Designing a minibinder against a tail assembly chaperone

The target is a tail assembly chaperone with this sequence: MTDDIIQPPVIERAKVFINGVEVNPDDYAPAPVIDTKITRLAFLERFTDTEAVQVDLASQGATVEAATMRRFMQKVNAATFIDLSRPDTIDGVNALAAYGFFTVERASEILTAPIQEIELP

The starting binder has this sequence: SSKEERKKLLQELYDALKPNYDVKEEAQDDEEIKEVLREGKKKLKEIAKTGDTQKFADTNLKVMSDALKLKAKKEAEKAQ

Modelled complex:
């Protein structure tokens, strides 16, 4: 009895497809206006222990690359809060991905994971 | 920490870095850049066995810096 029927996009699950990509319709609502500032501790906690150890060890060298990482960490340590939307924050996290401490996808997770109440200044 | 503890740490760091290196290598079209990444990953694996934490970290940065510089050079040559 059952033919293979090509139906509108939700055949087996209640999902929406846009341009052939499965999406959550809530992801396409206008973004709420939210504060993008988190505490310095919260920012540091977004990194795994392995990521943090790798960055710390690499920052200890005498090379220009190590000095660049030390400068980034100095800016973080001097900040009252970390603004995830600031270009220098974004550039700093992306530079760590470029140096291989984590993937570009992981860098995006660090920068864009939803901010939790405990992270607010 | 003991040399054994440092070797264990570096093995854990290498295991975490290896997928990164593999993803970055697969994303490159340029064979010279791929080779820099492959040789770098090989060096890190061997350094991890020695427990030399500073050499491991310095090598990782150098390999990635070299790969980035080489990519920038090749892109500049295409822009001419």
């Amino acid at each position: 009895m059952t033919d293979d029927i090509i139906q509108p996009p939700v055949i087996e699950r209640a999902k929406v497809f846009i341009n052939g990509v499965e999406v959550n319709p809530d992801d396409y609502a206008p973004a709420p206006v939210i504060d993008t500032k988190i505490t310095r501790l919260a920012f540091l906690e977004r990194f795994t222990d392995t990521e943090a150890v790798q960055v710390d060890l690499a920052s200890q060298g005498a090379t220009v690359e190590a000095a660049t990482m030390r400068r980034f960490m100095q800016k973080v340590n001097a900040a009252t809060f970390i603004d995830l939307s600031r270009p220098d924050t974004i550039d700093g996290v992306n530079a760590l991905a470029a140096y291989g401490f984590f993937t570009v996808e992981r860098a995006s997770e660090i920068l864009t994971a939803p901010i939790q109440e405990i992270e607010l200044p | 920490s003991s040399k054994e503890e440092r070797k264990k740490l570096l093995q854990e760091l290498y295991d975490a870095l290896k997928p990164n290196y593999d993803v970055k290598e697969e994303a490159q079209d340029d064979e010279e850049i791929k080779e820099v990444l492959r040789e770098g990953k090989k060096k890190l694996k061997e350094i991890a066995k020695t427990g030399d934490t500073q050499k491991f970290a310095d090598t990782n940065l150098k390999v990635m810096s070299d790969a980035l510089k080489l990519k920038a050079k090749k892109e500049a040559e295409k822009a001419q």

Every structure here is computed, and every effect on binding is a prediction drawn from a model's assessment of the interface, with nothing measured.

What happens when the starting binder takes L to H at position 13 and N to R at position 60? The modelled interaction gets stronger. The starting binder has no reliable placement, but now its H13, in helix 1, rests against target Q54. Its R60, in helix 3, hydrogen-bonds to target Q54 and the G100 backbone and lies against F101. Either change could be responsible, and both are kept in the template, the design on which further changes are made.

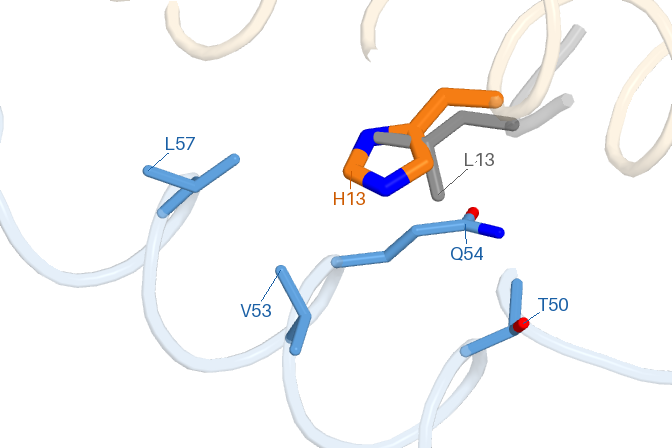
L to H at binder position 13, with the old side chain gray, the new one orange and target T50, V53, Q54 and L57 blue. The close-ups each come from a single predicted structure, whose polar contacts are dashed; only those that persist from model to model count as bonds in the text.

How does a candidate with H back to L at position 13 and M to F at position 64 fare? It shows a large predicted loss. In the template, H13 touches target Q54 and M64, in helix 3, touches target Y99, whereas the candidate cannot be placed reliably. Removing a polar neighbour of the glutamine may matter, but the pair does not separate the causes.

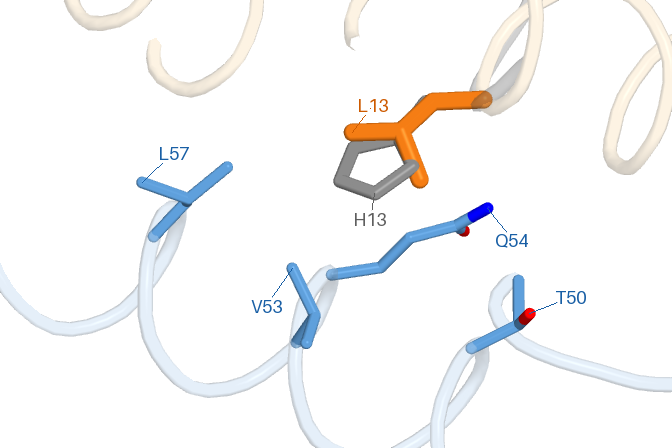
H to L at binder position 13, with target T50, V53, Q54 and L57.

What about A to V at position 57 with L to I at position 61, both in helix 3? The modelled interaction gets much weaker. Binder A57 sits against target L57 and A58, while binder L61 nestles among target A58, E65, A66, M69, Y99 and F101. Both replacements branch close to the backbone, which may crowd this largely hydrophobic patch or strain the helix, and no dependable complex emerges.

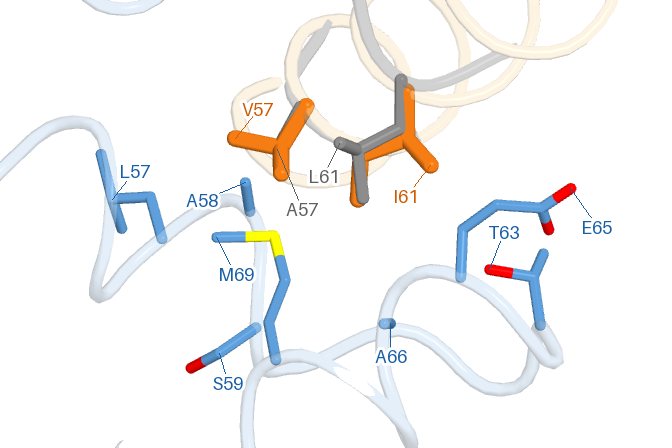
L to I at binder position 61 and A to V at 57, overlaid on the template's pose, with target L57, A58, E65, A66 and M69.

What does K to Y at position 24, in helix 1, do? It is predicted to be strongly deleterious. The template's lysine hydrogen-bonds to the backbone of target A97, and with tyrosine the binder's placement becomes uncertain. A rigid ring probably cannot deliver a hydrogen-bond donor where the flexible lysine does.

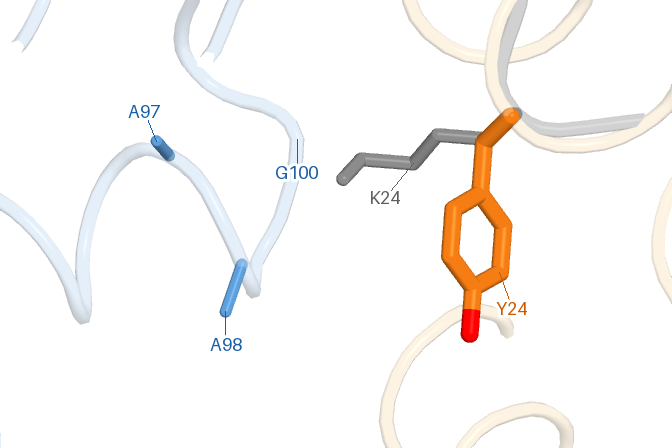
K to Y at binder position 24, overlaid on the template's pose, with target A97, A98 and G100.

And R to H at position 60? This brings a large predicted gain and becomes the template. Arginine's hydrogen bonds to target Q54 and G100 give way to a histidine bond with the target's Y99 backbone, and the ring lies against G100 and F101. Helix 1 gains contacts too: binder H13 makes a backbone hydrogen bond with target Q54, binder L17 leans on the same glutamine, and binder N20 bonds to the backbone of target F101. The more compact side chain may let both helices settle against the target.

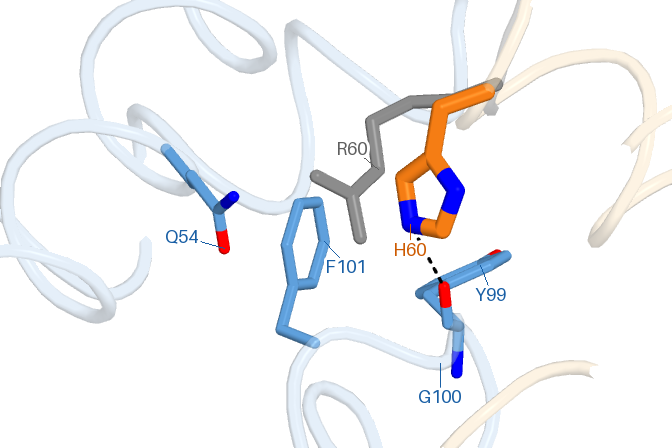
R to H at binder position 60, with target Q54, Y99, G100 and F101.

What follows from A to W at position 57 and L to V at position 68, both in helix 3? The modelled interaction gets weaker. Tryptophan keeps alanine's contacts with target L57 and A58 and also reaches Q54 and F101. However, binder H13 trades its packing on target Q54 for a hydrogen bond there and contact with target L57, binder N20 leaves target F102, and binder T53 leaves target L57. Valine only grazes target A98, where leucine covers A98 and Y99. The bulky ring may displace its neighbours, the valine may be too short, or both.

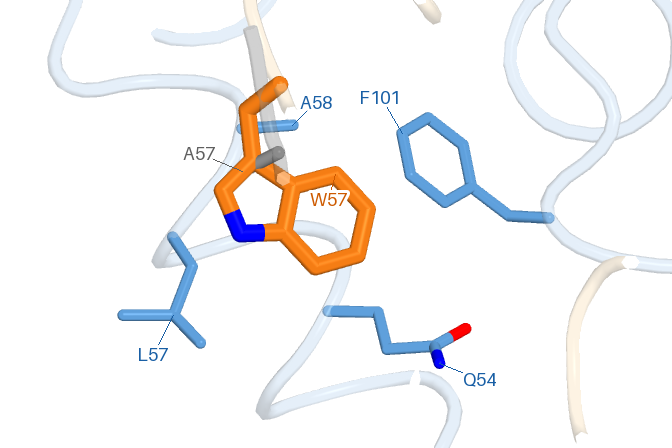
A to W at binder position 57, with target Q54, L57, A58 and F101.

How does H to R at position 13 turn out? The result is a large predicted loss. Histidine lies against target Q54 and shares a backbone hydrogen bond with it, while the arginine candidate finds no settled position. Polarity alone seems insufficient here, and the long, charged chain may fit less well than a compact ring.

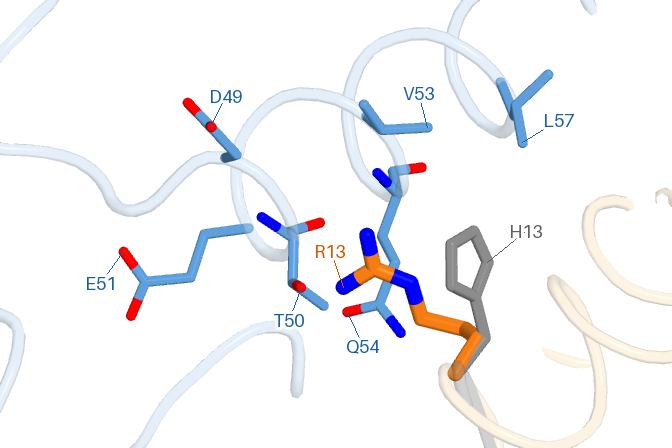
H to R at binder position 13, overlaid on the template's pose, with target T50, V53, Q54 and L57.

What does M to F at position 64 do by itself? It is predicted to be about neutral, and the template keeps methionine. Both side chains rest on target Y99 and G100, although the candidate loses the bond from binder K24 to the backbone of target A97. This tolerance points toward position 13 as the trouble in the earlier pairing with H to L, though that candidate comes from a different template.

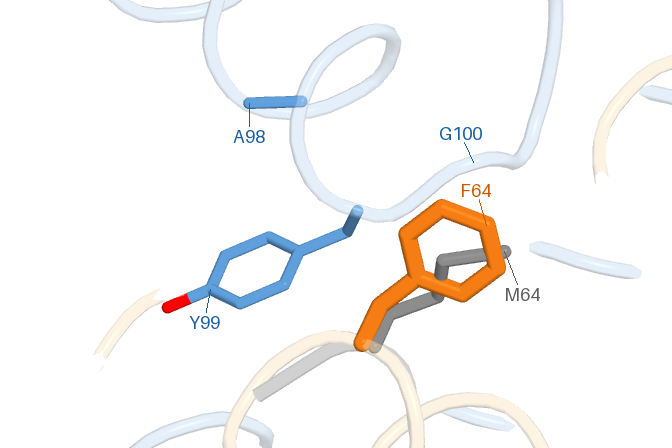
M to F at binder position 64, with target A98, Y99 and G100.

What if A to L at position 57 accompanies L to Y at position 61? The modelled interaction becomes far weaker. The template's alanine against target L57 and A58, and its leucine in the adjoining hydrophobic patch, both give way to larger residues, and no convincing arrangement remains. Overcrowding at either site is plausible.

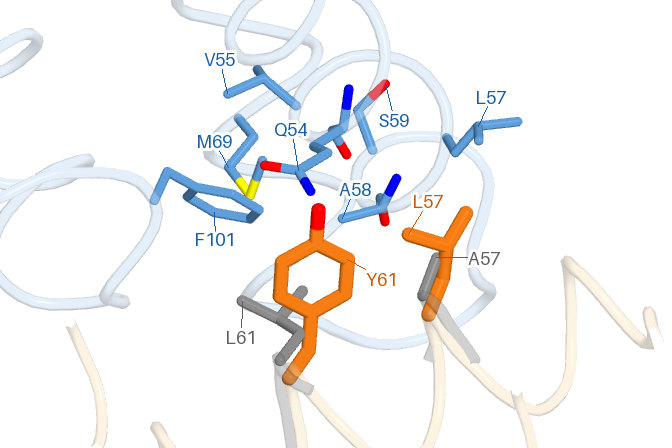
L to Y at binder position 61 and A to L at 57, overlaid on the template's pose, with target Q54, L57, A58, M69 and F101.

How about K to R at position 24 with A to L at position 57? Together they are predicted to be highly deleterious. The template's lysine bonds to the backbone of target A97 and A98, and its alanine meets target L57 and A58, but the candidate has no trustworthy placement. Arginine keeps the charge while altering the donor geometry, and leucine adds bulk, so either could be at fault.

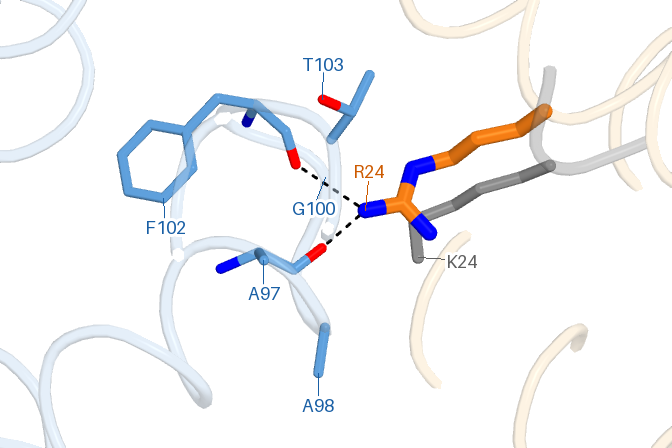
K to R at binder position 24, with target A97, A98, G100, F102 and T103.

What comes of L to Y at position 61 alone? A large predicted loss follows, so this change needs no help from position 57 to do damage. Leucine fits among target A58, E65, A66, M69, Y99 and F101, and with tyrosine the complex is poorly defined. The patch probably has little room for a long ring with a polar tip.

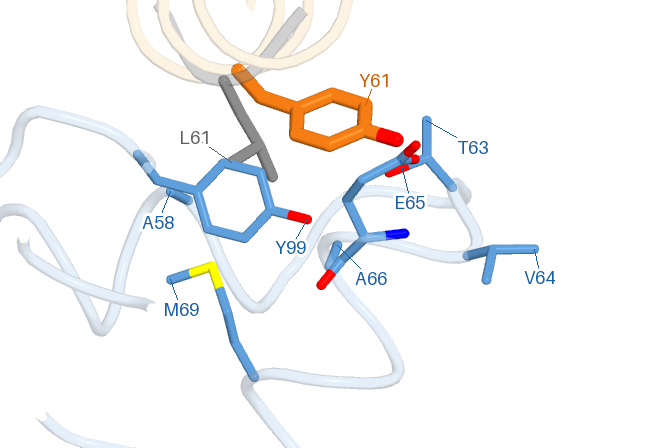
L to Y at binder position 61, overlaid on the template's pose, with target A58, E65, A66, M69 and Y99.

What is the effect of K to A at position 24? The modelled interaction weakens sharply. Alanine has no side-chain donor to replace lysine's bonds to the backbone of target A97 and A98, and the binder no longer docks reliably. Those residues lie near the end of a target helix, where exposed carbonyl oxygens may favor a positive amine that neither alanine nor tyrosine supplies.

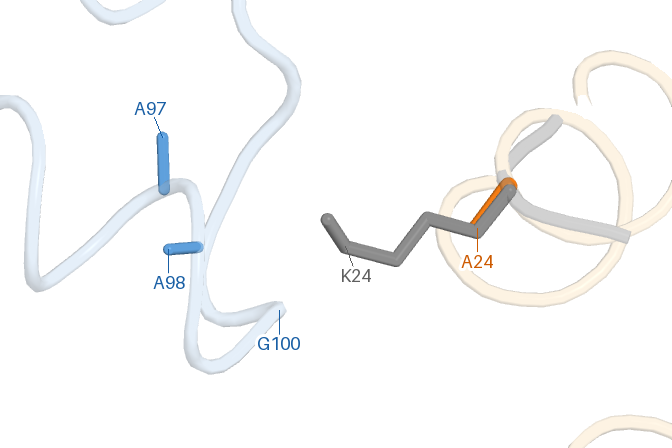
K to A at binder position 24, with target A97, A98 and G100.

Where does M to R at position 64 lead? It leads to a large predicted loss. Methionine lies on target Y99 and G100, but arginine finds no consistent partner. The binder shifts, and its N20 loses both the backbone bonds to target G100 and F101 and the contact with F102. A charged group seems poorly suited to this packing site.

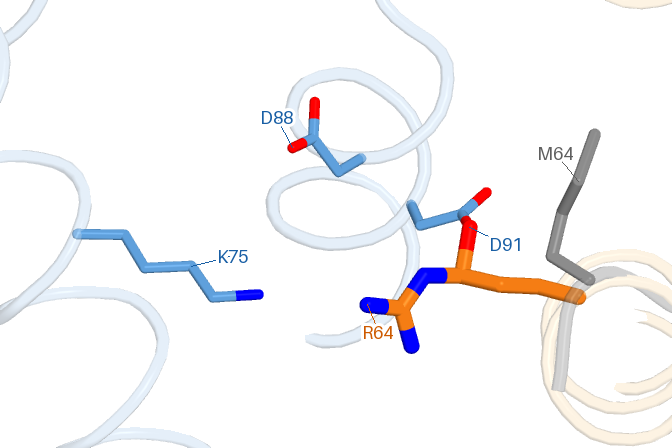
M to R at binder position 64, with the template overlaid on the candidate's pose and target K75, D88 and D91 drawn.

And S to E at position 65, in helix 3? This change is predicted to be severely deleterious. The binder's serine touches and hydrogen-bonds to target E65, whereas the glutamate candidate has no clear placement. Swapping a small donor for a negative charge beside another negative charge probably causes repulsion.

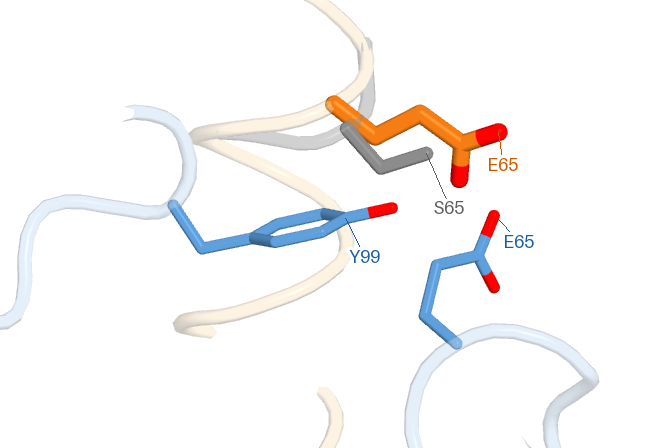
S to E at binder position 65, with target E65 and Y99.

How does a candidate with K to W at position 24 and S to Y at position 65 compare? Its modelled interaction is much weaker. Lysine's bonds to the backbone of target A97 and A98, and serine's to target E65, give way to an uncertain complex. Both aromatic residues can donate hydrogen bonds, but their bulk may misplace the donors, and their separate effects are unknown.

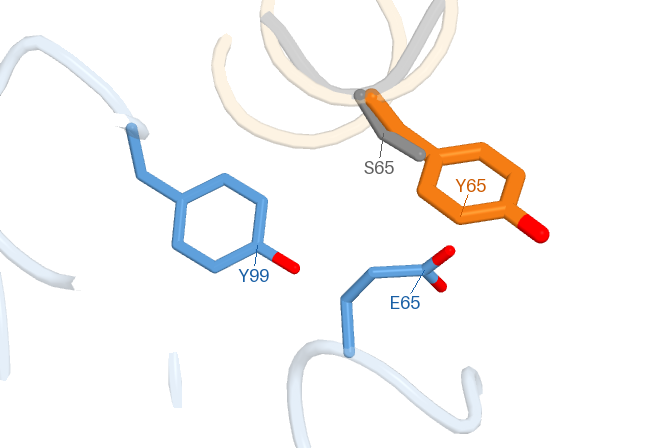
S to Y at binder position 65, overlaid on the template's pose, with target E65 and Y99.

What happens with M to L at position 64? There is a large predicted loss. Methionine covers target Y99 and G100, yet the similarly hydrophobic leucine leaves the binder without a dependable position. Since phenylalanine is tolerated, shape may matter, with a flexible chain or flat ring fitting where a forked one does not. The contacts alone do not explain the difference.

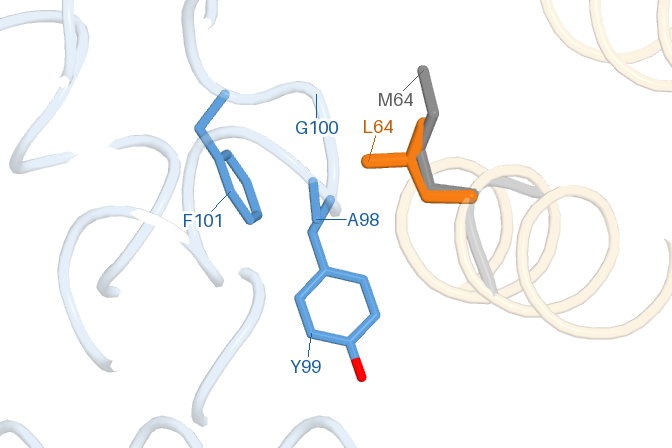
M to L at binder position 64, overlaid on the template's pose, with target A98, Y99, G100 and F101.

What about N to D at position 20, in helix 1, with D to N at position 58, in helix 3? The pair is predicted to be strongly deleterious. Binder N20 bonds to the backbone of target G100 and F101 and touches F102, while binder D58 only brushes target G61. The candidate cannot be positioned with confidence. Aspartate lacks asparagine's amide donor, making position 20 the likelier cause, though neither change is tested alone.

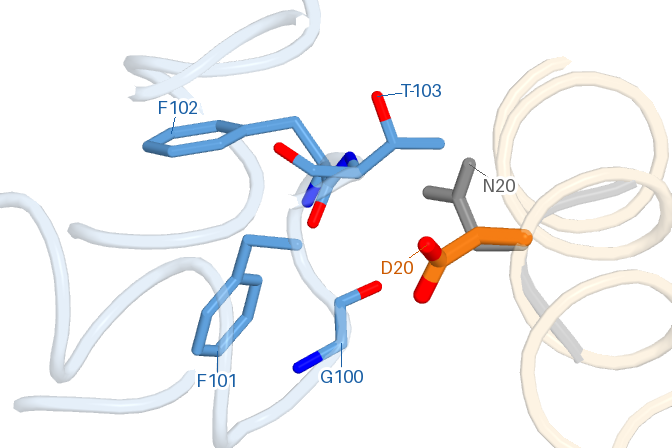
N to D at binder position 20, overlaid on the template's pose, with target G100, F101, F102 and T103.

What do A to H at position 16, in helix 1, and S to H at position 65 do together? The modelled interaction gets far weaker. Binder A16 only skims target T50 and Q54, whereas H16 rests on T50 and bonds to the target's F101 backbone. Binder H65 keeps serine's contacts with target E65 and adds a hydrogen bond to target Y99. However, the salt bridge between binder K69 and target E65 disappears. That may outweigh the additions, though the contacts do not fully explain so large a drop.

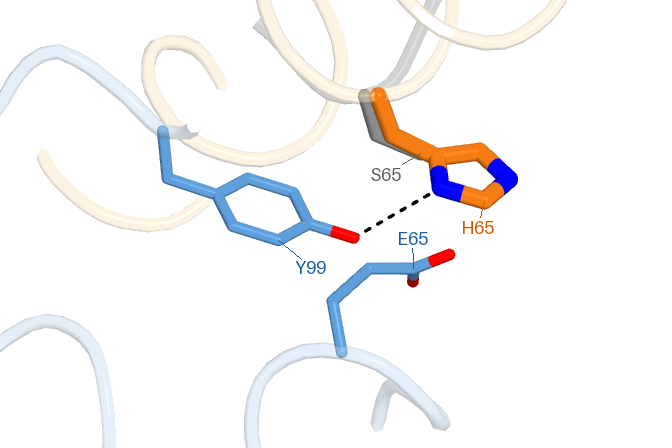
S to H at binder position 65, with target E65 and Y99.

The best design overall carries L to H at position 13 and N to H at position 60, giving a confidently modelled interface and a large predicted gain over the start. Its sequence is: SSKEERKKLLQEHYDALKPNYDVKEEAQDDEEIKEVLREGKKKLKEIAKTGDTQKFADTHLKVMSDALKLKAKKEAEKAQ

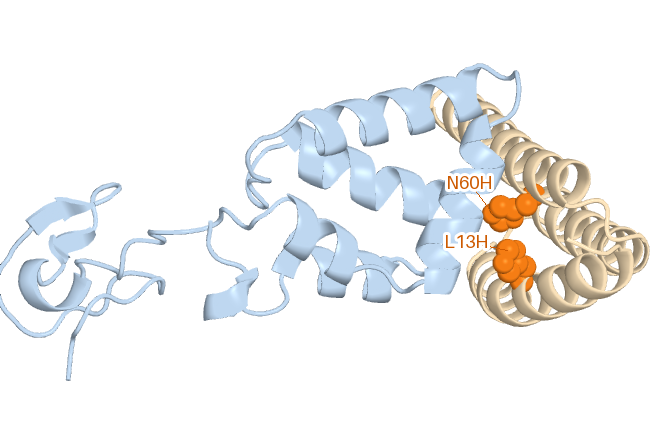
The whole final complex, with the target pale blue, the binder pale orange and the side chains that differ from the start as orange spheres.

What does this target want from a binder? Along helix 3, the predictions favor closely fitted nonpolar side chains: a small alanine at 57 against target L57 and A58, leucine at 61 in the patch around target M69, Y99 and F101, methionine or phenylalanine at 64 over target Y99 and G100, and leucine at 68 beside target A98 and Y99. The preferences at 57 and 68 rest only on paired changes.

Around that core, the predictions favor compact histidines at binder position 13, beside target Q54, and at 60, bonding to the backbone of target Y99. They also favor donors for the neighbouring target backbone, namely lysine at binder position 24 and probably asparagine at 20. Target E65 appears best matched by a small donor at binder position 65, with binder K69 supplying the opposite charge.

In the binder, the predictions argue against arginine at 13 or 64, tyrosine or alanine at 24, tyrosine at 61, leucine at 64 and glutamate at 65. They also caution against adding bulk simply to reach more of the target, since new contacts can come at the expense of existing ones.